Biochemist: Which surface does the nanobody cover on this archaeal Phage-Barnase-EndoU-ColicinE5/D-RelE like nuclease 2 domain-containing protein? Here are the sequences, each numbered sequentially.

Target: MTYIFEITDKNKKKIHLTTERLKHIQRHPRMHDPIENIKDALKNPLTIRIEDDESVLYFYKEFKQMPQSERYLLVSVKYLKEEGFVVTSFFTNRITGETWKTK

Starting nanobody: QVQLQESGGGVVGPGGSLRLACAFSGRSISDYLMAWFRQTPGEERDFVAAIFGLNDVTSYGDFVEGRFTITRDNAKNTVNLQMNFLKPEDTADYYCAAEDLDIEADDEDYWGQGTQVTVSS

This is the structural model for those sequences.
């Protein structure tokens, strides 16, 4: 497993993006050079959302220069004990899930 | 074993509509990012649409221009692509794909065998 980056999220947990995940992410529109946008969303999210899987958080960041249909960057992160891994990232038109609150 | 089976392709005139379906078997569709891609001979696969998460977060390729809608039915374990206002340039083989969201999964996605869409002028 080769990491593209490692950063610390707002909860002081390390988040990794792997080479394998980056390849999948780059298949989405406007995700050719996504690394700085992903880092920005992880550090300065508009909102963090959660679904039924409590180990996965959804970081959303608004990019107002993007068309309405793709206004939000989603970065989904799965946490395993002390660290998180980016699962996927793409631009989308809506924010879903429940607002996540620090436990 | 994970298996994907596309259906719903065919021949239609410009401006027409088709609805593609992808039956997913072996595991629950909710554990995957589900996507549609398309391919013409000699070209790389083009991203069409994806659907992710329990609340159906979606993404679309630029060429879709609001004409296609991806949906899924977790109870039926299917993903659908509603295609409206079809153009000749939408002619392609359309593939359903499932990306395993497990961090420890291998690099390979699961793919269906494809369904041909032909938009004749």

Structural biologist: It covers strands bearing the target's Y58, L74, F85, T88 and F90, flanking loops with H28, E51 and R94, and a helix with R21, H24 and R27. Every structure and binding outcome here comes from computer prediction, not measurement.

Biochemist: What about changing the binder's V to L at position 57, S to M at 59, E to L at 99 and I to E at 103?

Structural biologist: In CDR2, V57 and S59 contact target F90. In CDR3, E99 pairs with target R21, and I103 lies against target K78, L80 and F85. This candidate underperforms badly in silico, with no reliable pose. Putting charge on that largely hydrophobic patch may contribute.

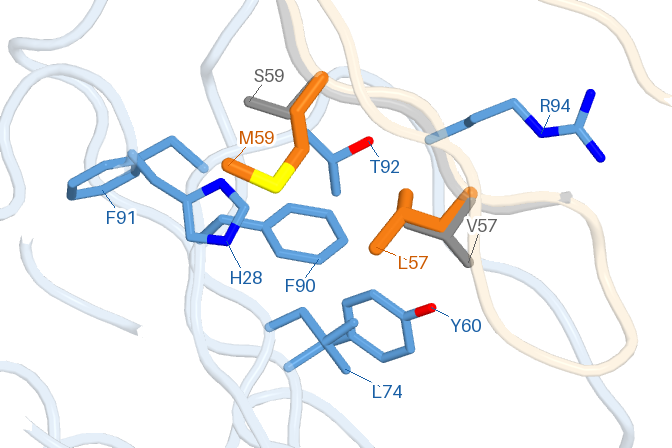
V to L at 57 and S to M at 59, overlaid on the earlier pose near target F90, with old side chains gray, new ones orange and target residues blue. In every panel, a dashed line is a polar contact in that particular model; the description keeps to bonds found in a majority of the models.

Biochemist: And F to W at position 52, V to E at 57, S to D at 59 and E to Q at 99?

Structural biologist: CDR2's F52 rests on target Y58, L74 and F90, which is also the partner of binder V57 and S59; binder E99 meets target R21. The candidate comes out far behind in the prediction. Its placement is uncertain, but acids probably suit those nonpolar surroundings poorly.

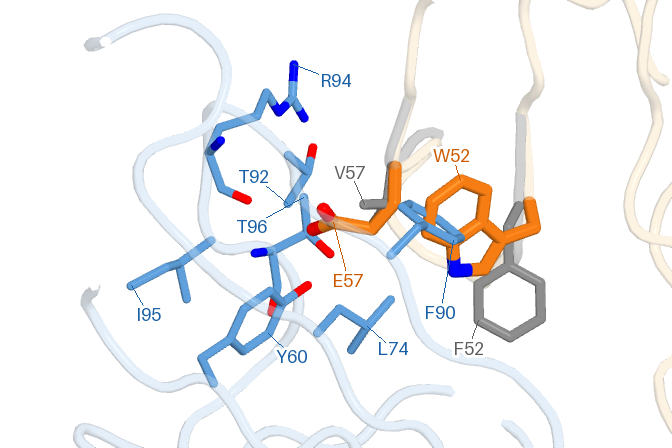
F to W at 52 and V to E at 57, overlaid on the earlier pose near target L74 and F90.

Biochemist: Suppose we take E to F at position 99 and E to G at 104?

Structural biologist: Binder E99 contacts target R21 and H24, while E104 grazes target M1. The pair underperforms heavily in silico. No dependable pose emerges, so the cause stays open.

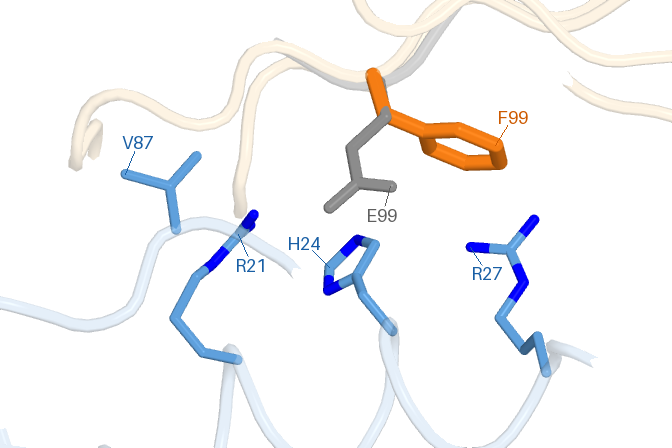
E to F at 99, overlaid on the earlier pose near target R21, H24 and R27.

Biochemist: How about N to R at position 55 with E to Y at 99?

Structural biologist: CDR2's N55 hydrogen-bonds to target E51 and R94, and E99 has its salt bridge to target R21. This comes out behind in the prediction, without a trustworthy pose to separate the changes.

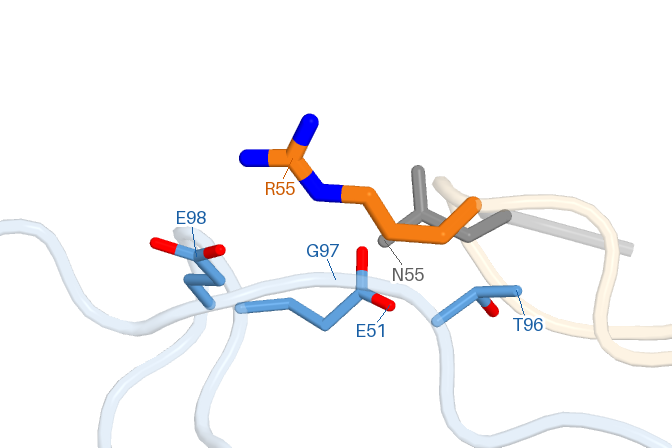
N to R at 55, near target E51 and T96.

Biochemist: What of L to E at position 33, N to G at 55 and E to G at 104?

Structural biologist: CDR1's L33 leans on target H28, T88 and F90; binder N55 holds target E51 and R94, and E104 skims target M1. The candidate outperforms the start in silico and becomes the incumbent, our running best. E33 hydrogen-bonds to target H28 and T88, G55 keeps the backbone bonds, and G104 has no steady partner. Satisfying those polar target groups may help, though no change is isolated.

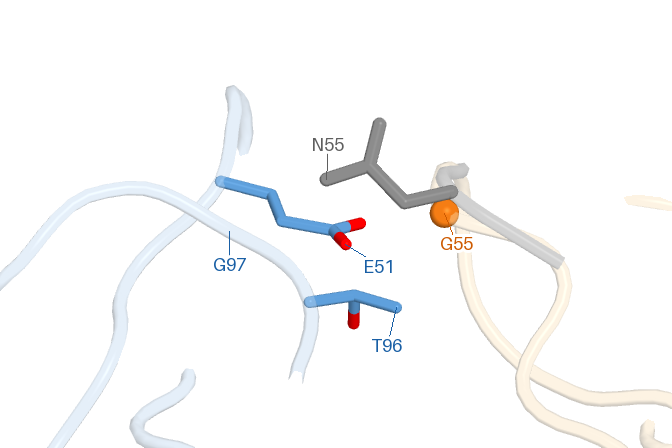
N to G at 55, near target E51 and T96.

Biochemist: And D to F at position 56 alone?

Structural biologist: CDR2's D56 has a backbone hydrogen bond with target R94. The change underperforms in silico. F56 only brushes that arginine, suggesting the ring costs the bond and offers little in return.

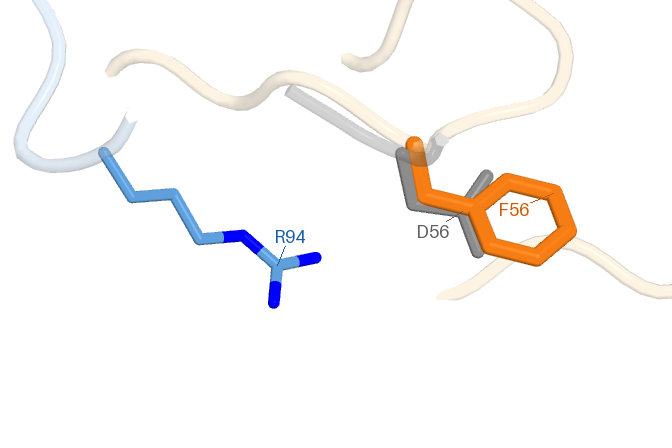
D to F at 56, beside target R94.

Biochemist: What does I to Y at position 103 do?

Structural biologist: Binder I103 sits against target K78, L80 and F85. The candidate comes out level in the prediction, so the incumbent stays. Y103 retains only F85, where ring contact perhaps offsets the lost packing.

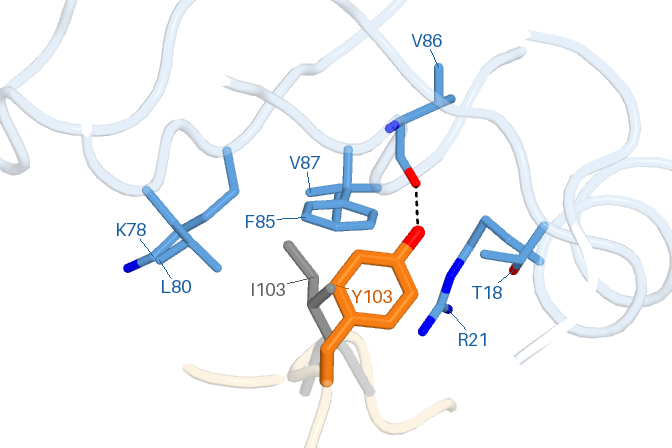
I to Y at 103, near target K78, L80 and F85.

Biochemist: Take V to P at position 57, S to L at 59 and I to V at 103.

Structural biologist: Binder V57 touches target F90, T92 and T96, S59 touches F90, and I103 occupies the target's F85 patch. These underperform by a wide margin in silico, leaving no credible pose. Proline might distort the CDR2 backbone.

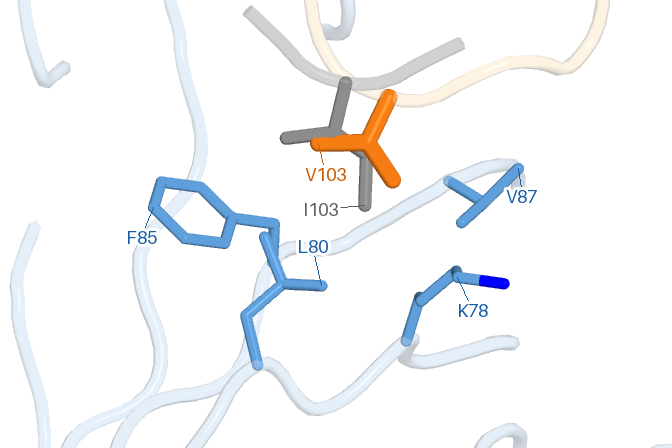
I to V at 103, near target K78, L80 and F85.

Biochemist: What about E to S at position 33, A to I at 50, T to Y at 58 and D to S at 107?

Structural biologist: Binder E33 bonds to target H28 and T88, and A50 grazes H28. Binder T58 has a backbone bond with target T92, and D107 pairs with target R21. The prediction has this far behind. The pose is unresolved, though losing E33's bonds is one plausible cost.

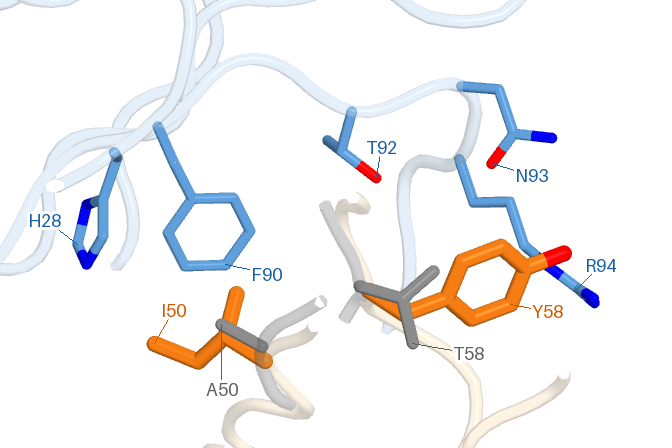
T to Y at 58 and A to I at 50, near target H28, F90 and T92.

Biochemist: And F to I at position 52?

Structural biologist: Binder F52 spans target Y58, L74, S76, T88 and F90. Isoleucine comes out ahead in the prediction and is carried forward. It packs only against F90, but binder E33 gains a hydrogen bond to target H24. The smaller side chain may let the binder settle differently.

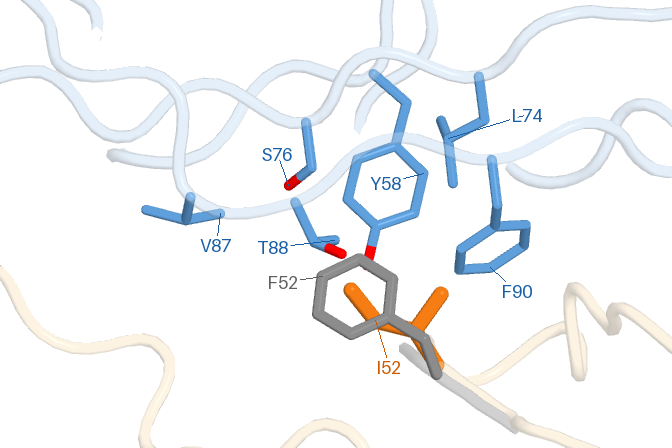
F to I at 52, near target Y58, L74 and F90.

Biochemist: How does G to L at position 53 fare?

Structural biologist: CDR2's G53 lightly touches target E51 and Y58. The candidate outperforms the incumbent in silico and replaces it. L53 has no stable partner, while binder I52 gains target T88 and binder L54 gains target D53. Bonds to target E51 and H24 disappear, so the contacts don't clearly explain the gain.

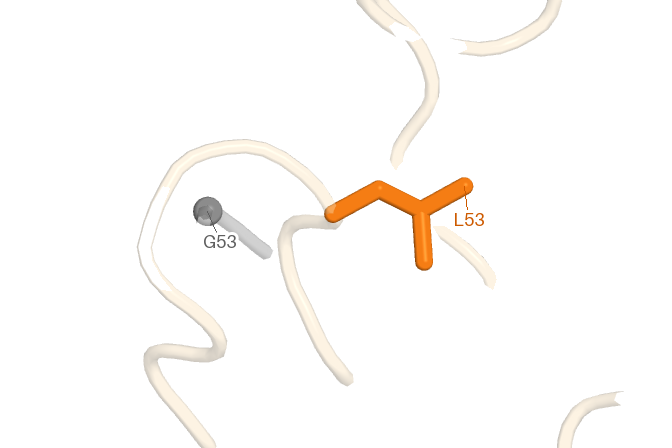
G to L at 53, with the earlier binder overlaid on the candidate's pose and no target residue near enough to draw.

Biochemist: What about S to Q at position 59?

Structural biologist: Binder S59 rests against target F90. Glutamine underperforms severely in silico. It adds contacts with target H28, P29 and F91, yet binder L54 loses target E51 and V56. The longer side chain may shift CDR2 out of place.

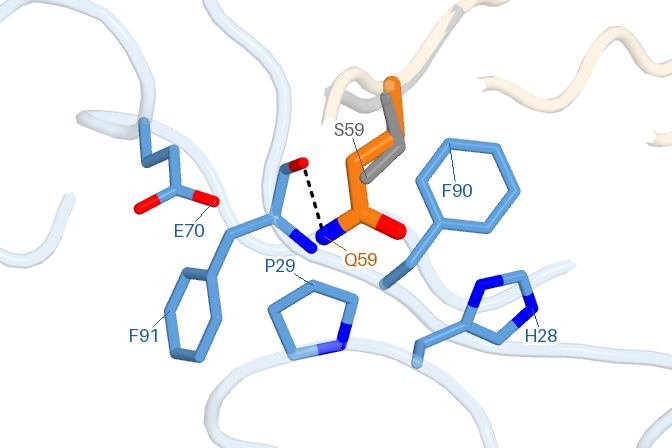
S to Q at 59, near target H28, P29, F90 and F91.

Biochemist: Consider L to F at position 54, D to E at 56, D to E at 102 and I to H at 103.

Structural biologist: Binder L54 nestles among target E51, D53, V56 and Y58, and binder D56 bonds to target R94. Binder D102 pairs with target K78, which I103 also touches. The set comes out far behind in the prediction. Without a convincing pose, I can't assign blame.

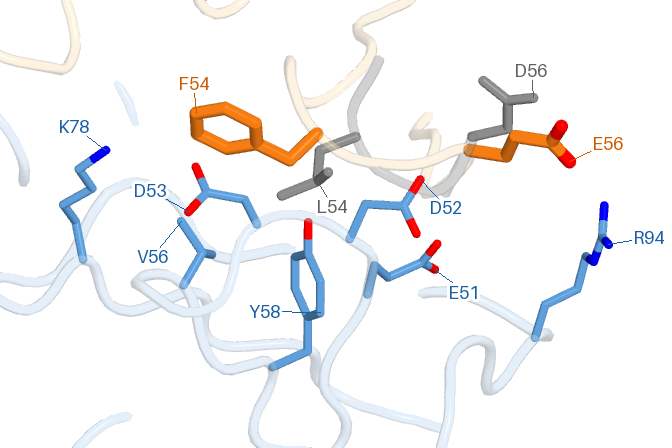
L to F at 54 and D to E at 56, near target E51, Y58 and R94.

Biochemist: And E to S at position 99 with I to V at 103?

Structural biologist: Binder E99 engages target R21 and H24, and I103 covers target K78, L80 and F85. Together the changes come out ahead in the prediction, and both are kept. S99 hydrogen-bonds to target R27, V103 preserves the packing, and binder E33 regains target H24. The salt bridge to R21 appears dispensable.

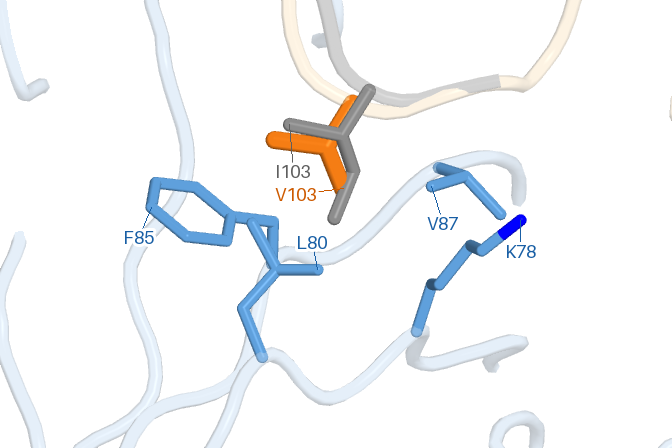
I to V at 103, against target K78, L80 and F85.

Biochemist: What of S to F at position 99 and D to E at 100?

Structural biologist: Binder S99 bonds to target R27, while D100 just reaches target R21. In silico, this greatly underperforms the incumbent. F99 lies against target H24 and R27, E100 makes only glancing contacts, and binder D31 loses a salt bridge to target K78. These contacts don't settle the cause.

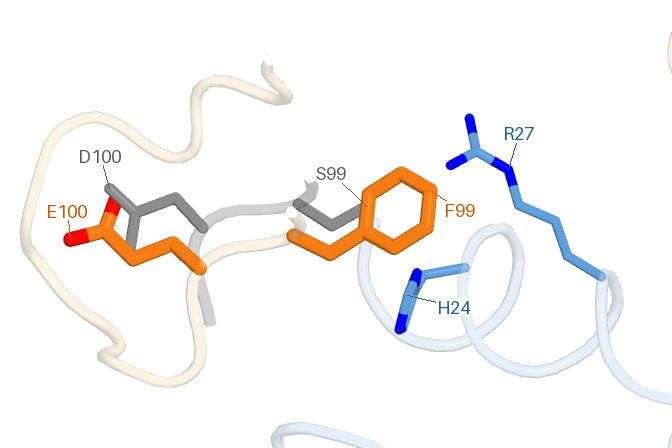
S to F at 99 and D to E at 100, near target H24 and R27.

Biochemist: How about L to G at position 53, D to G at 56, S to F at 99 and D to L at 107?

Structural biologist: Binder L53 has no steady partner, D56 grazes target R94, S99 bonds to target R27, and D107 touches target E20. The candidate outperforms the incumbent in silico and takes over. G56 makes a backbone bond to target R94, F99 packs against target H24 and R27, and L107 brushes target R21. With G53 restored, binder I52 reaches target Y58 and L74, and L54 bonds to target E51 again. A better-seated CDR2 and less acid near E20 may both help. F99 also featured in losing candidates, so its value probably depends on context.

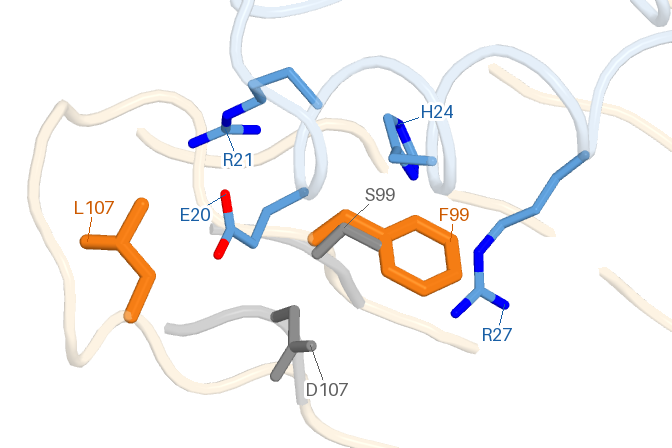
S to F at 99 and D to L at 107, near target E20, R21, H24 and R27.

Biochemist: And L to P at position 54, V to H at 57 and T to K at 58?

Structural biologist: Binder L54 and T58 make backbone bonds to target E51 and T92 respectively, and V57 packs around target L74 and F90. The prediction puts this candidate far behind. H57 finds hydrogen bonds to target Y60, T92 and T96, but both backbone bonds vanish and binder I52 loses packing. CDR2 seems to be dislodged.

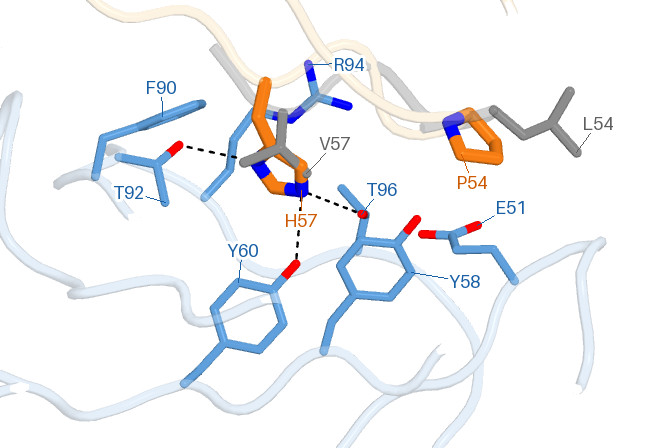
V to H at 57 and L to P at 54, near target E51, Y60, F90 and T92.

Biochemist: What about I to H at position 52, G to S at 55, G to N at 56 and V to A at 103?

Structural biologist: Binder I52 covers target Y58, L74, T88 and F90. Binder G55 bonds to target E51 and R94, G56 to R94, and V103 fills the target's F85 patch. This underperforms sharply in silico. N56 keeps its bond, but H52 retains only target Y58, S55 loses its backbone bonds, and A103 no longer reaches target L80. Thinner nonpolar packing probably contributes.

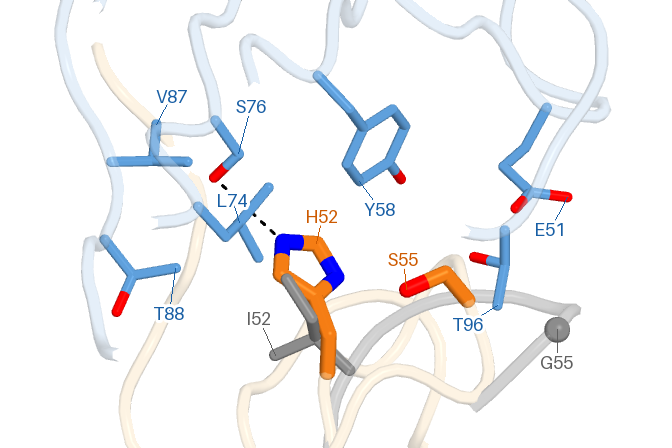
I to H at 52 and G to S at 55, near target E51, Y58 and L74.

Biochemist: And E to K at position 33, L to V at 54, G to E at 56 and F to H at 99?

Structural biologist: Binder E33 bonds to target H24, H28 and T88, L54 packs against target E51 and D52, G56 bonds to target R94, and F99 covers target H24 and R27. These come out far behind in the prediction. K33 loses H24, V54 its packing, E56 its bond and H99 its contact with R27. Binder I52 also loses most partners, suggesting widespread loosening.

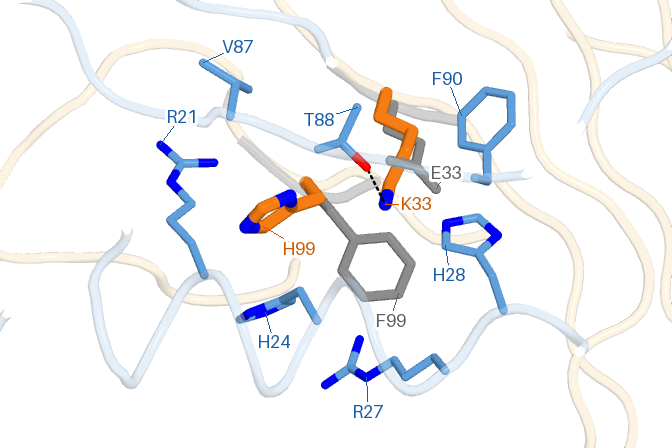
E to K at 33 and F to H at 99, near target H24, R27, H28 and T88.

Biochemist: Which design is best overall?

Structural biologist: The incumbent with binder E33, I52, G55, G56, F99, V103, G104 and L107. It far outperforms the start in silico, with a confidently modelled interface.

Final nanobody: QVQLQESGGGVVGPGGSLRLACAFSGRSISDYEMAWFRQTPGEERDFVAAIIGLGGVTSYGDFVEGRFTITRDNAKNTVNLQMNFLKPEDTADYYCAAFDLDVGADLEDYWGQGTQVTVSS

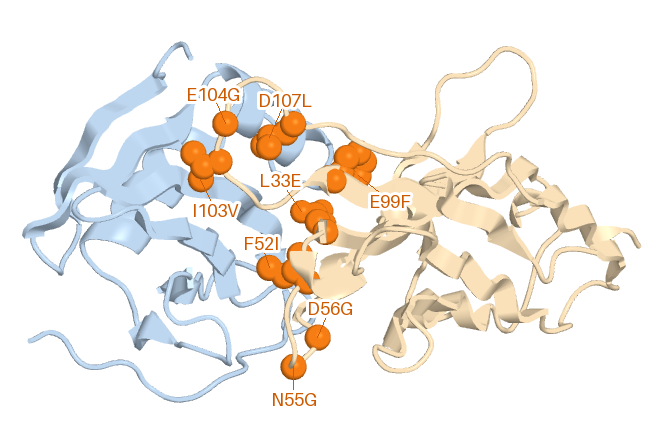
The final complex, with the target pale blue, the binder pale orange and side chains that differ from the start as orange spheres.

Biochemist: What does this target want from a binder?

Structural biologist: The predictions favor compact hydrophobic side chains, binder I52 and V57, over target Y58, L74 and F90, with a small serine at 59. They favor a CDR2 whose backbone bonds to target E51, R94 and T92, here using L54, G55, G56 and T58. Binder E33 supplies hydrogen-bond acceptors for target H24, H28 and T88, while framework F47 and D62 stay on target P29 and R30.

In CDR3, valine or isoleucine at 103 suits target K78, L80 and F85, and tyrosine is tolerated. F99 can cover target H24 and R27, but only in some combinations. The clearest things to avoid are glutamine at 59 and phenylalanine at 56, each unfavorable alone. Proline in CDR2, acids against the hydrophobic patches and lysine at 33 are also suspect, though the predictions show them only alongside other changes.